# Side-chain swaps in a minibinder against a Geothermobacter VRR-NUC domain-containing protein

A binder at this site on the VRR-NUC domain-containing protein from Geothermobacter faced a chemically mixed surface. Aromatic and aliphatic side chains from strands, loops and a helical segment lay alongside charged residues and exposed backbone. The problem was to cover the nonpolar groups closely without crowding them or burying polar groups that had no partner.

The target sequence was: MPVLVIPRSWQSSRRSNSRPVPVRRQNRKIEAATQKAIQEWFAIQKVRCERLNSGALKTDERFVRFGFPGCPDLIVLHRAVGVGFIEVKAPGGRLSREQKEFQTFCRGQGIPHLVARSLEDAIEWWRNHDHGTSRSSLG

The starting design was a minibinder of 74 residues: QSLLELFFRFIGFFGSVEKIDPKKRTISVKFKDSIFKKYPKLFEKIFKILFGKNVKIEYLKGGRARIYNVDFKR

Predicted complex (target, then binder):
Amino acid sequence: MPVLVIPRSWQSSRRSNSRPVPVRRQNRKIEAATQKAIQEWFAIQKVRCERLNSGALKTDERFVRFGFPGCPDLIVLHRAVGVGFIEVKAPGGRLSREQKEFQTFCRGQGIPHLVARSLEDAIEWWRNHDHGTSRSSLG
Amino acid sequence: QSLLELFFRFIGFFGSVEKIDPKKRTISVKFKDSIFKKYPKLFEKIFKILFGKNVKIEYLKGGRARIYNVDFKR
Repeated sequence: MPVLVIPRSWQSSRRSNSRPVPVRRQNRKIEAATQKAIQEWFAIQKVRCERLNSGALKTDERFVRFGFPGCPDLIVLHRAVGVGFIEVKAPGGRLSREQKEFQTFCRGQGIPHLVARSLEDAIEWWRNHDHGTSRSSLG
Repeated sequence: QSLLELFFRFIGFFGSVEKIDPKKRTISVKFKDSIFKKYPKLFEKIFKILFGKNVKIEYLKGGRARIYNVDFKR
């Protein structure tokens, strides 16, 4: 089957060879790059994918940071799944308590929820994500 | 209409659509239970993404809500 793989502009060898940054700052850099790659991939697929936990909304009824504890990084809207949520994590990164509560909430509702540690995770999830049958067991 | 398809699929996780009124630009929904109370800002954001920034949500008794200022032509 053809694979929809577009991330060849991804070049890890361009990283600095200087000393590593602190783990927390490094994780944020990895997560931001992964999140951007995921958004770009979904745009190519013509699937609406938007930042959900991005601070201020341009809808601007008020200039208020949008977010709640555990808010996922991305929302996917498409008629095939209705809605899906993606939390982006560095390798080895852990969900906070509130993020795990949101994940549990999604599982209880049968809502697609992904913890993506790479673009490949999102691609596999999108292509192989439940066609409506298996994720409603236990939750 | 792709916006309404997305909306029906989204709402199906949480309840059902009771009425769509294009002339009044409203949609009425019934949630399965009080699930929207856990994440009210999530629902507000999703409805604004779907139907426009001017959307307002009125929560009613019995797990119902009415969405106002719906832009059906987005």

All structures and binding effects described here were computed, not measured. Each variant carried a single swap and was compared with the reference, meaning the best design up to that point.

## 1. I49->P

Binder I49, in helix 2, made a hydrogen bond to target R48 through its backbone. Swapping it for proline was predicted to destabilize the complex strongly, and the starting design remained the reference.

The variant could not be placed reliably on the target, so its contacts were unknown. Proline lacks an amide hydrogen and restricts backbone geometry, and it probably distorted this part of the helix.

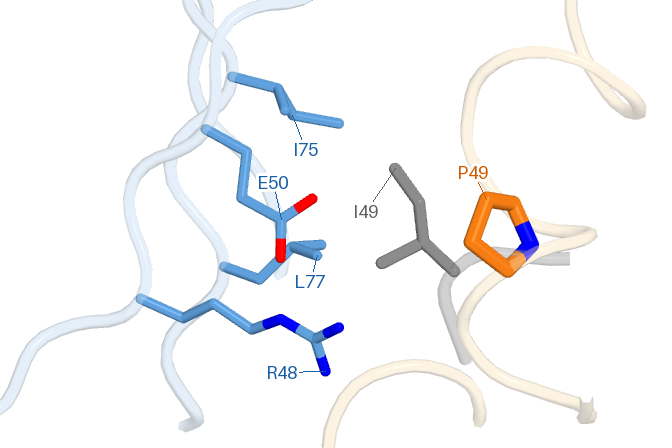
I49->P, with the variant laid onto the reference pose, showing the old side chain in gray, the new one in orange and target R48, E50, I75 and L77 in blue. Only one of the repeated predictions is pictured each time, with dashes for its possible hydrogen bonds; the text follows the consensus of the predictions, so the two can differ.

## 2. L42->F

In helix 2 of the binder, L42 rested against target F68, F85 and F102. Phenylalanine in its place was predicted to destabilize the complex and was not kept.

The new ring touched target F68 and C71 but left F85 and F102. Binder Y39 also lost target F102, and binder F13 lost V83, although contacts formed elsewhere along both helices. The larger, flat side chain probably fitted the aromatic cluster less well than leucine did.

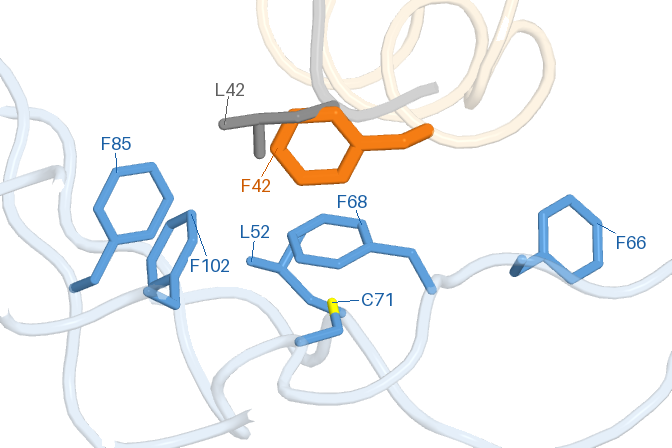
L42->F among target L52, F66, F68, C71, F85 and F102.

## 3. F14->W

Tryptophan replaced binder F14, a helix 1 residue that lay against target F105 and I111. The swap was predicted to destabilize the complex severely, leaving the reference unchanged.

No dependable bound arrangement emerged, so contacts could not explain the result. One possibility was that the fused indole rings needed more room than this position offered.

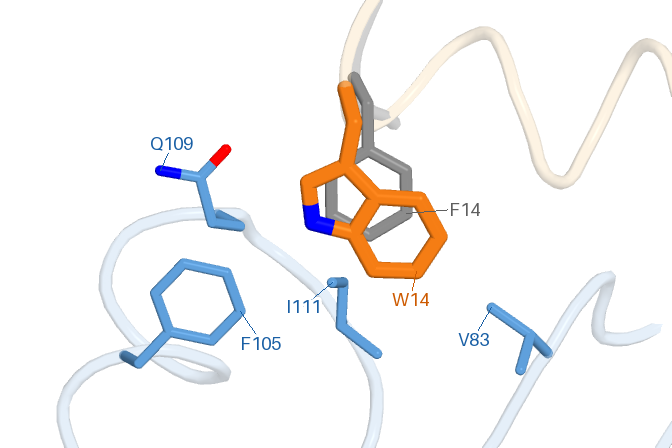
F14->W beside target V83, F105, Q109 and I111.

## 4. F14->H

The same binder phenylalanine, with its contacts to target F105 and I111, was swapped for histidine. The predicted stability of the complex was essentially unchanged, and the reference kept F14.

H14 touched target Q109 and I111. Binder F13 lost target V83 and I111, while binder K38 reached F105 and binder I49 reached I75 and L77. A single flat ring apparently fitted here even when polar, with gains elsewhere perhaps offsetting the losses.

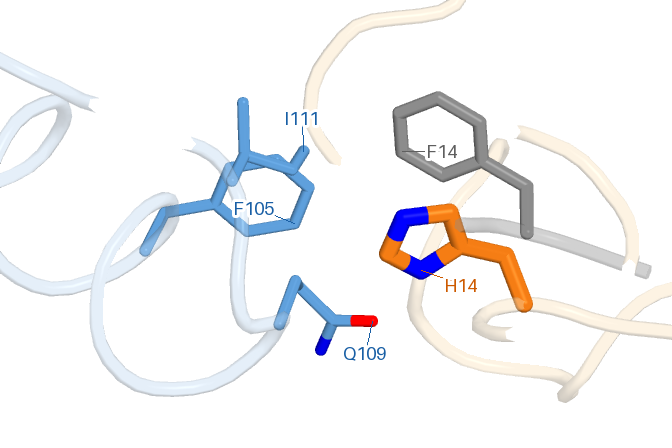
F14->H beside target F105, Q109 and I111.

## 5. R9->K

Binder R9, in helix 1, hydrogen-bonded to the backbone of target R79 and A80 and lay against G82. A swap to lysine was predicted to stabilize the complex, and this variant became the reference.

K9 contacted target V81 and G82 without the arginine's hydrogen bonds. Lysine preserved the positive charge, and its slimmer tip may have settled more easily where the target loop joined a strand. The lost hydrogen bonds were evidently a poor guide to the overall fit.

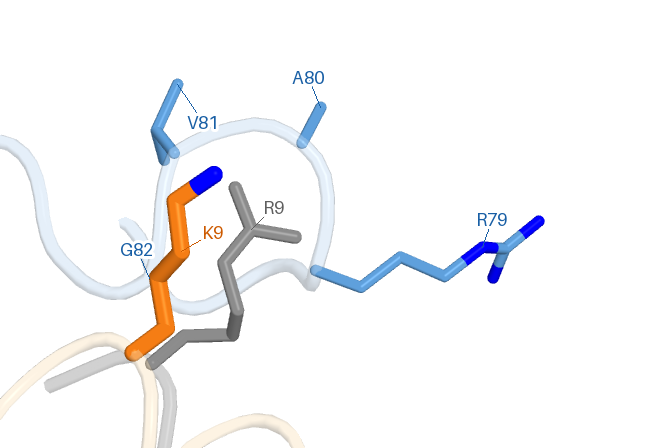
R9->K alongside target R79, A80, V81 and G82.

## 6. Y39->M

Methionine was introduced at binder Y39, a loop residue that in the reference touched target F68, F102 and F105 and hydrogen-bonded to the F102 backbone. This was predicted to destabilize the complex greatly, so tyrosine stayed.

M39 still reached target F102 and F105, but the F68 contact and the hydrogen bond disappeared. Binder Q1 also lost its bond to the backbone of target R79. A flexible thioether probably could not substitute for a broad ring carrying a hydrogen-bond donor.

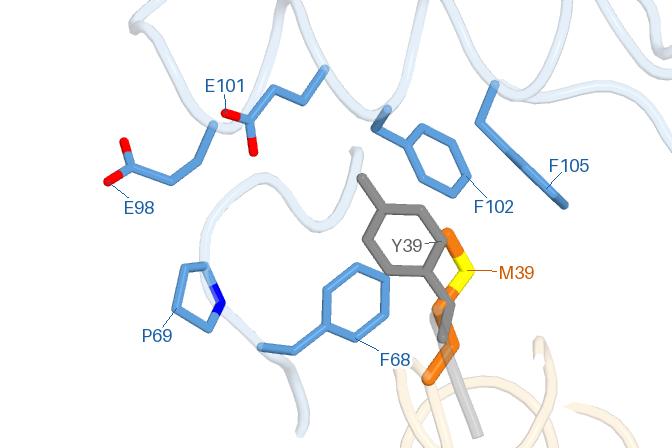
Y39->M with target F68, P69, E98, E101, F102 and F105.

## 7. F13->H

Binder F13, in helix 1, sat against target V83, G110 and I111. Histidine at this position was predicted to stabilize the complex and was carried forward with K9 in the new reference.

H13 gave up target V83, retained G110 and I111, and formed a hydrogen bond to the backbone of Q109. Binder I49 aside, the chemistry to consider was local: target Q109 lay at the end of a helix, where backbone carbonyls often lack partners. Imidazole probably suited this spot by supplying a donor while preserving a flat packing surface.

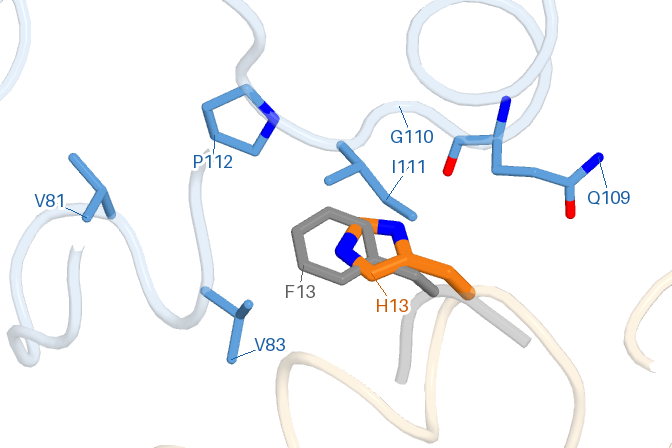
F13->H near target V81, V83, Q109, G110, I111 and P112.

## 8. F14->S

In the updated reference, binder F14 touched target F105, Q109 and I111. Its replacement by serine was predicted to destabilize the complex markedly and was discarded.

S14 made no persistent contact with the target, and binder I46 lost target I75. Since histidine had been tolerated, polarity alone was an unlikely cause. Serine was probably too small to fill the space left by the ring.

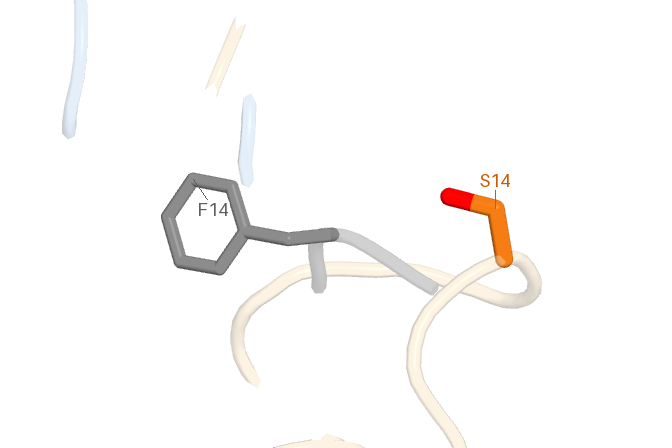
F14->S, with the reference binder laid onto the variant's pose and no target residue near enough to be drawn.

## 9. I46->R

Arginine took the place of binder I46, which extended from helix 2 toward the target strand residues I75 and F85. A large destabilization of the complex was predicted, and the reference retained isoleucine.

The variant's position on the target was too uncertain to assign contacts. A long, charged side chain would probably have paid heavily for shedding water against this nonpolar patch, and may also have crowded it.

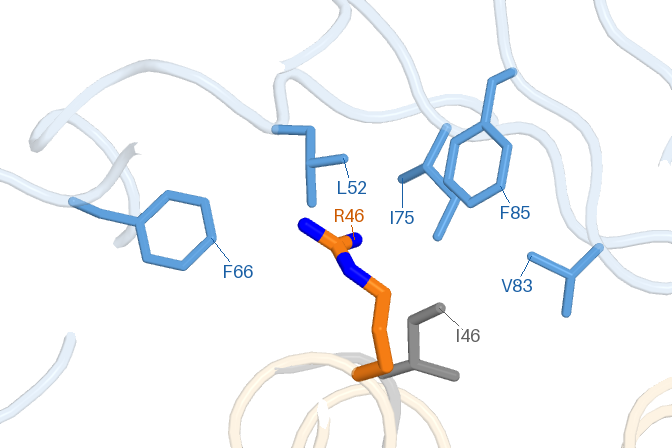
I46->R, with the variant laid onto the reference pose, near target L52, F66, I75, V83 and F85.

## 10. K38->V

Binder K38, a loop residue leaning on target F105, was swapped for valine. The change was predicted to destabilize the complex strongly and was not adopted.

V38 had no lasting contact with the target. Lysine's methylene chain can lie across an aromatic ring while its charge stays in water, and valine probably lacked that reach. The lost contact hardly accounted for so large an effect, however, and an altered loop conformation may have contributed.

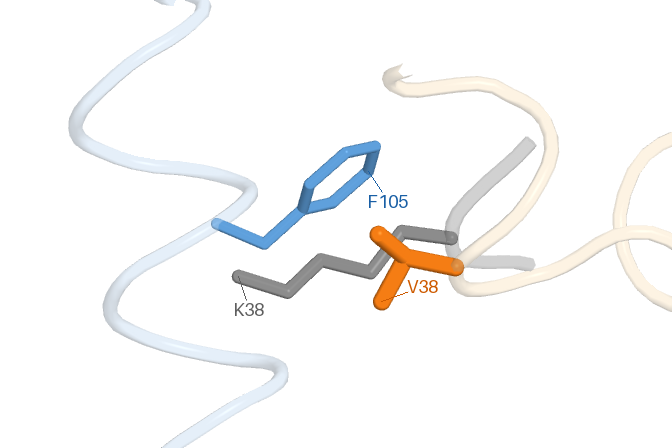
K38->V next to target F105.

## 11. F14->P

Proline was placed in binder helix 1 at F14, whose ring had met target F105, Q109 and I111. The swap was predicted to destabilize the complex severely, and the reference stood.

P14 only grazed target Q109. Binder I46 lost target I75, and binder K9 lost a hydrogen bond to the target R79 backbone that it made in the current reference. Proline probably combined the cost of removing the aromatic ring with strain in the helix.

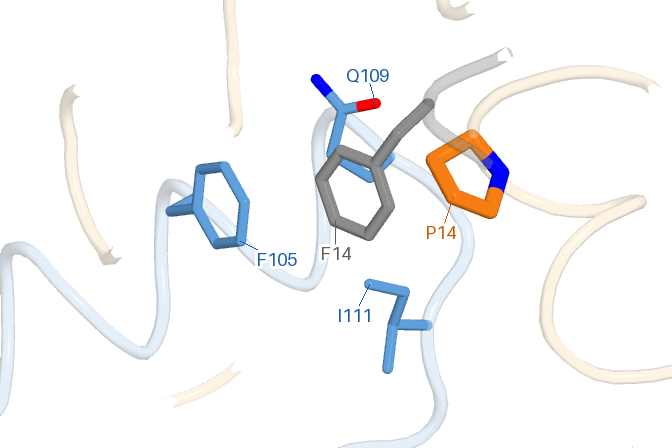
F14->P beside target F105, Q109 and I111.

## 12. H13->Q

Binder H13 hydrogen-bonded to the backbone of target Q109 and rested on G110 and I111. Exchanging it for glutamine was predicted to destabilize the complex greatly, so histidine was kept.

Q13 merely brushed target V81, Q109, G110, I111 and P112, and the hydrogen bond was gone. Neighboring binder F14 lost target F105. Although glutamine can donate hydrogen bonds, it probably lacked the rigid packing face that phenylalanine and histidine had both provided.

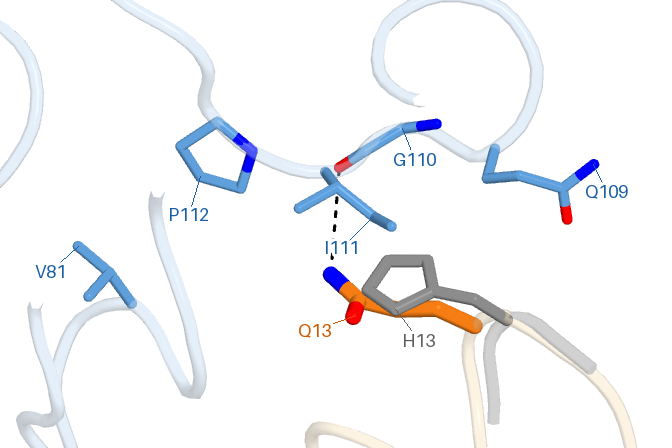
H13->Q near target V81, Q109, G110, I111 and P112.

## 13. L6->I

Binder L6, in helix 1, touched target L77, H78 and G82 and was swapped for its isomer, isoleucine. This was predicted to stabilize the complex, and I6 joined K9 and H13 in the reference.

I6 touched the same target residues. Nearby, binder K9 exchanged its hydrogen bond to the target R79 backbone for packing against R79, A80 and V81. Moving the side-chain branch may have seated the helix better against this loop, although the contacts of I6 itself did not explain the gain.

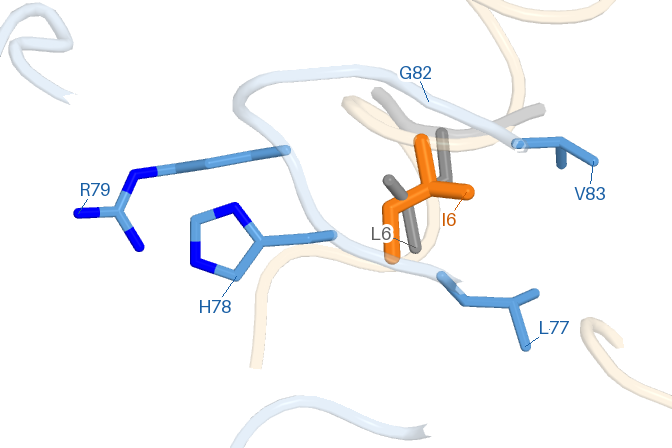
L6->I alongside target L77, H78, R79, G82 and V83.

## 14. L42->V

Valine replaced binder L42 in the cluster formed by target F68, F85 and F102. The swap was predicted to destabilize the complex and was set aside.

V42 kept target F68 and F85 but no longer reached F102, and binder F14 and K38 both lost target F105. Both a larger and a smaller side chain had thus forfeited F102, suggesting that leucine's length and shape matched this cluster.

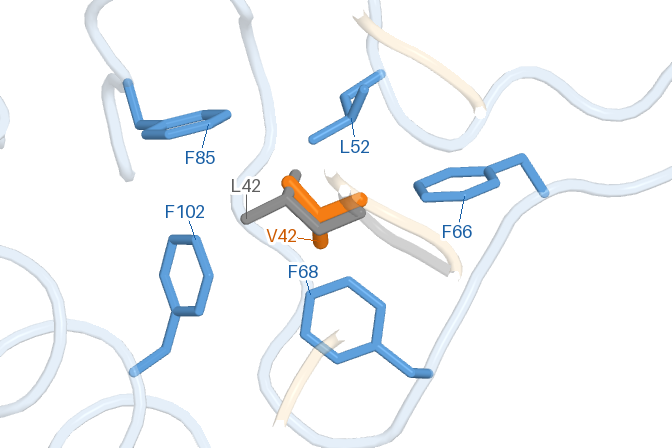
L42->V among target L52, F66, F68, F85 and F102.

## 15. F10->L

In binder helix 1, F10 lay against target V83. Leucine here was predicted to destabilize the complex, and phenylalanine remained in the reference.

L10 still touched target V83, but the surrounding contacts shifted. Binder K9 lost target R79, and target F105 met binder F43 instead of F14. The bulk of F10 may have helped to position its neighbors, a role that its direct contact did not reveal.

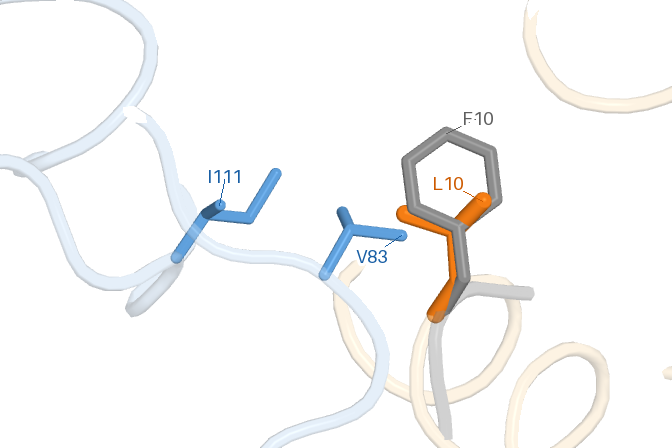
F10->L beside target V83 and I111.

## 16. K45->A

Binder K45, which reached from helix 2 to target L52 and F66, was shortened to alanine. This was predicted to leave the complex about as stable as before, and the swap was not carried forward.

A45 retained target F66 and lost L52. Neither the charge nor the longer reach of lysine seemed to contribute much at this position.

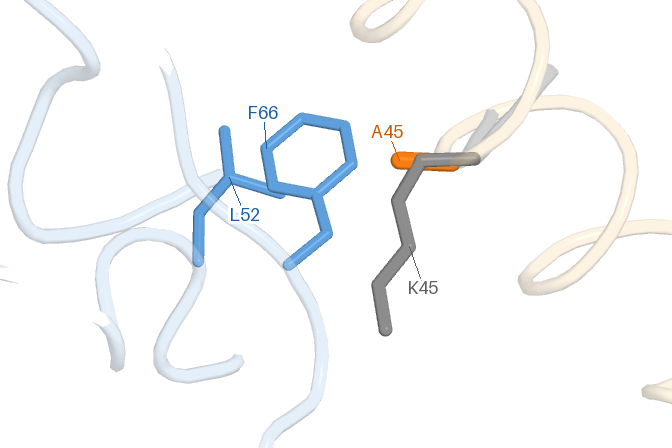
K45->A next to target L52 and F66.

## The final design and the target's preferences

The best design combined L6->I, R9->K and F13->H. Together these swaps were predicted to stabilize the complex greatly relative to the start, and the interface was modelled with confidence.

Its sequence was: QSLLEIFFKFIGHFGSVEKIDPKKRTISVKFKDSIFKKYPKLFEKIFKILFGKNVKIEYLKGGRARIYNVDFKR

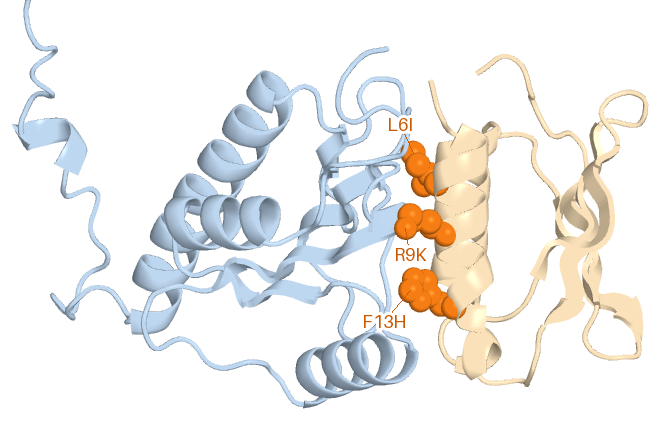
The whole final complex, with the target in pale blue, the binder in pale orange and the side chains from L6->I, R9->K and F13->H as orange spheres.

The predictions favored a closely fitted nonpolar center. Binder Y39 and L42 covered the target's aromatic cluster, with position 39 appearing to need a ring bearing a hydrogen-bond donor and position 42 the shape of leucine. Nonpolar I46 suited the target strands, and F10 was preferred to leucine over target V83. Binder position 14 favored a single aromatic ring near target I111, while the long K38 side chain was preferred to valine beside target F105.

The predicted gains came from modest changes along binder helix 1: isoleucine at 6 and lysine at 9 against the target segment from L77 to G82, and histidine at 13 to combine ring packing with a bond to the target Q109 backbone. Binder position 45 tolerated trimming to alanine. The predictions disfavored proline at helical positions 14 and 49, arginine at 46, side chains too large or too small at 14 and 42, and flexible replacements for the rings at 13 and 39.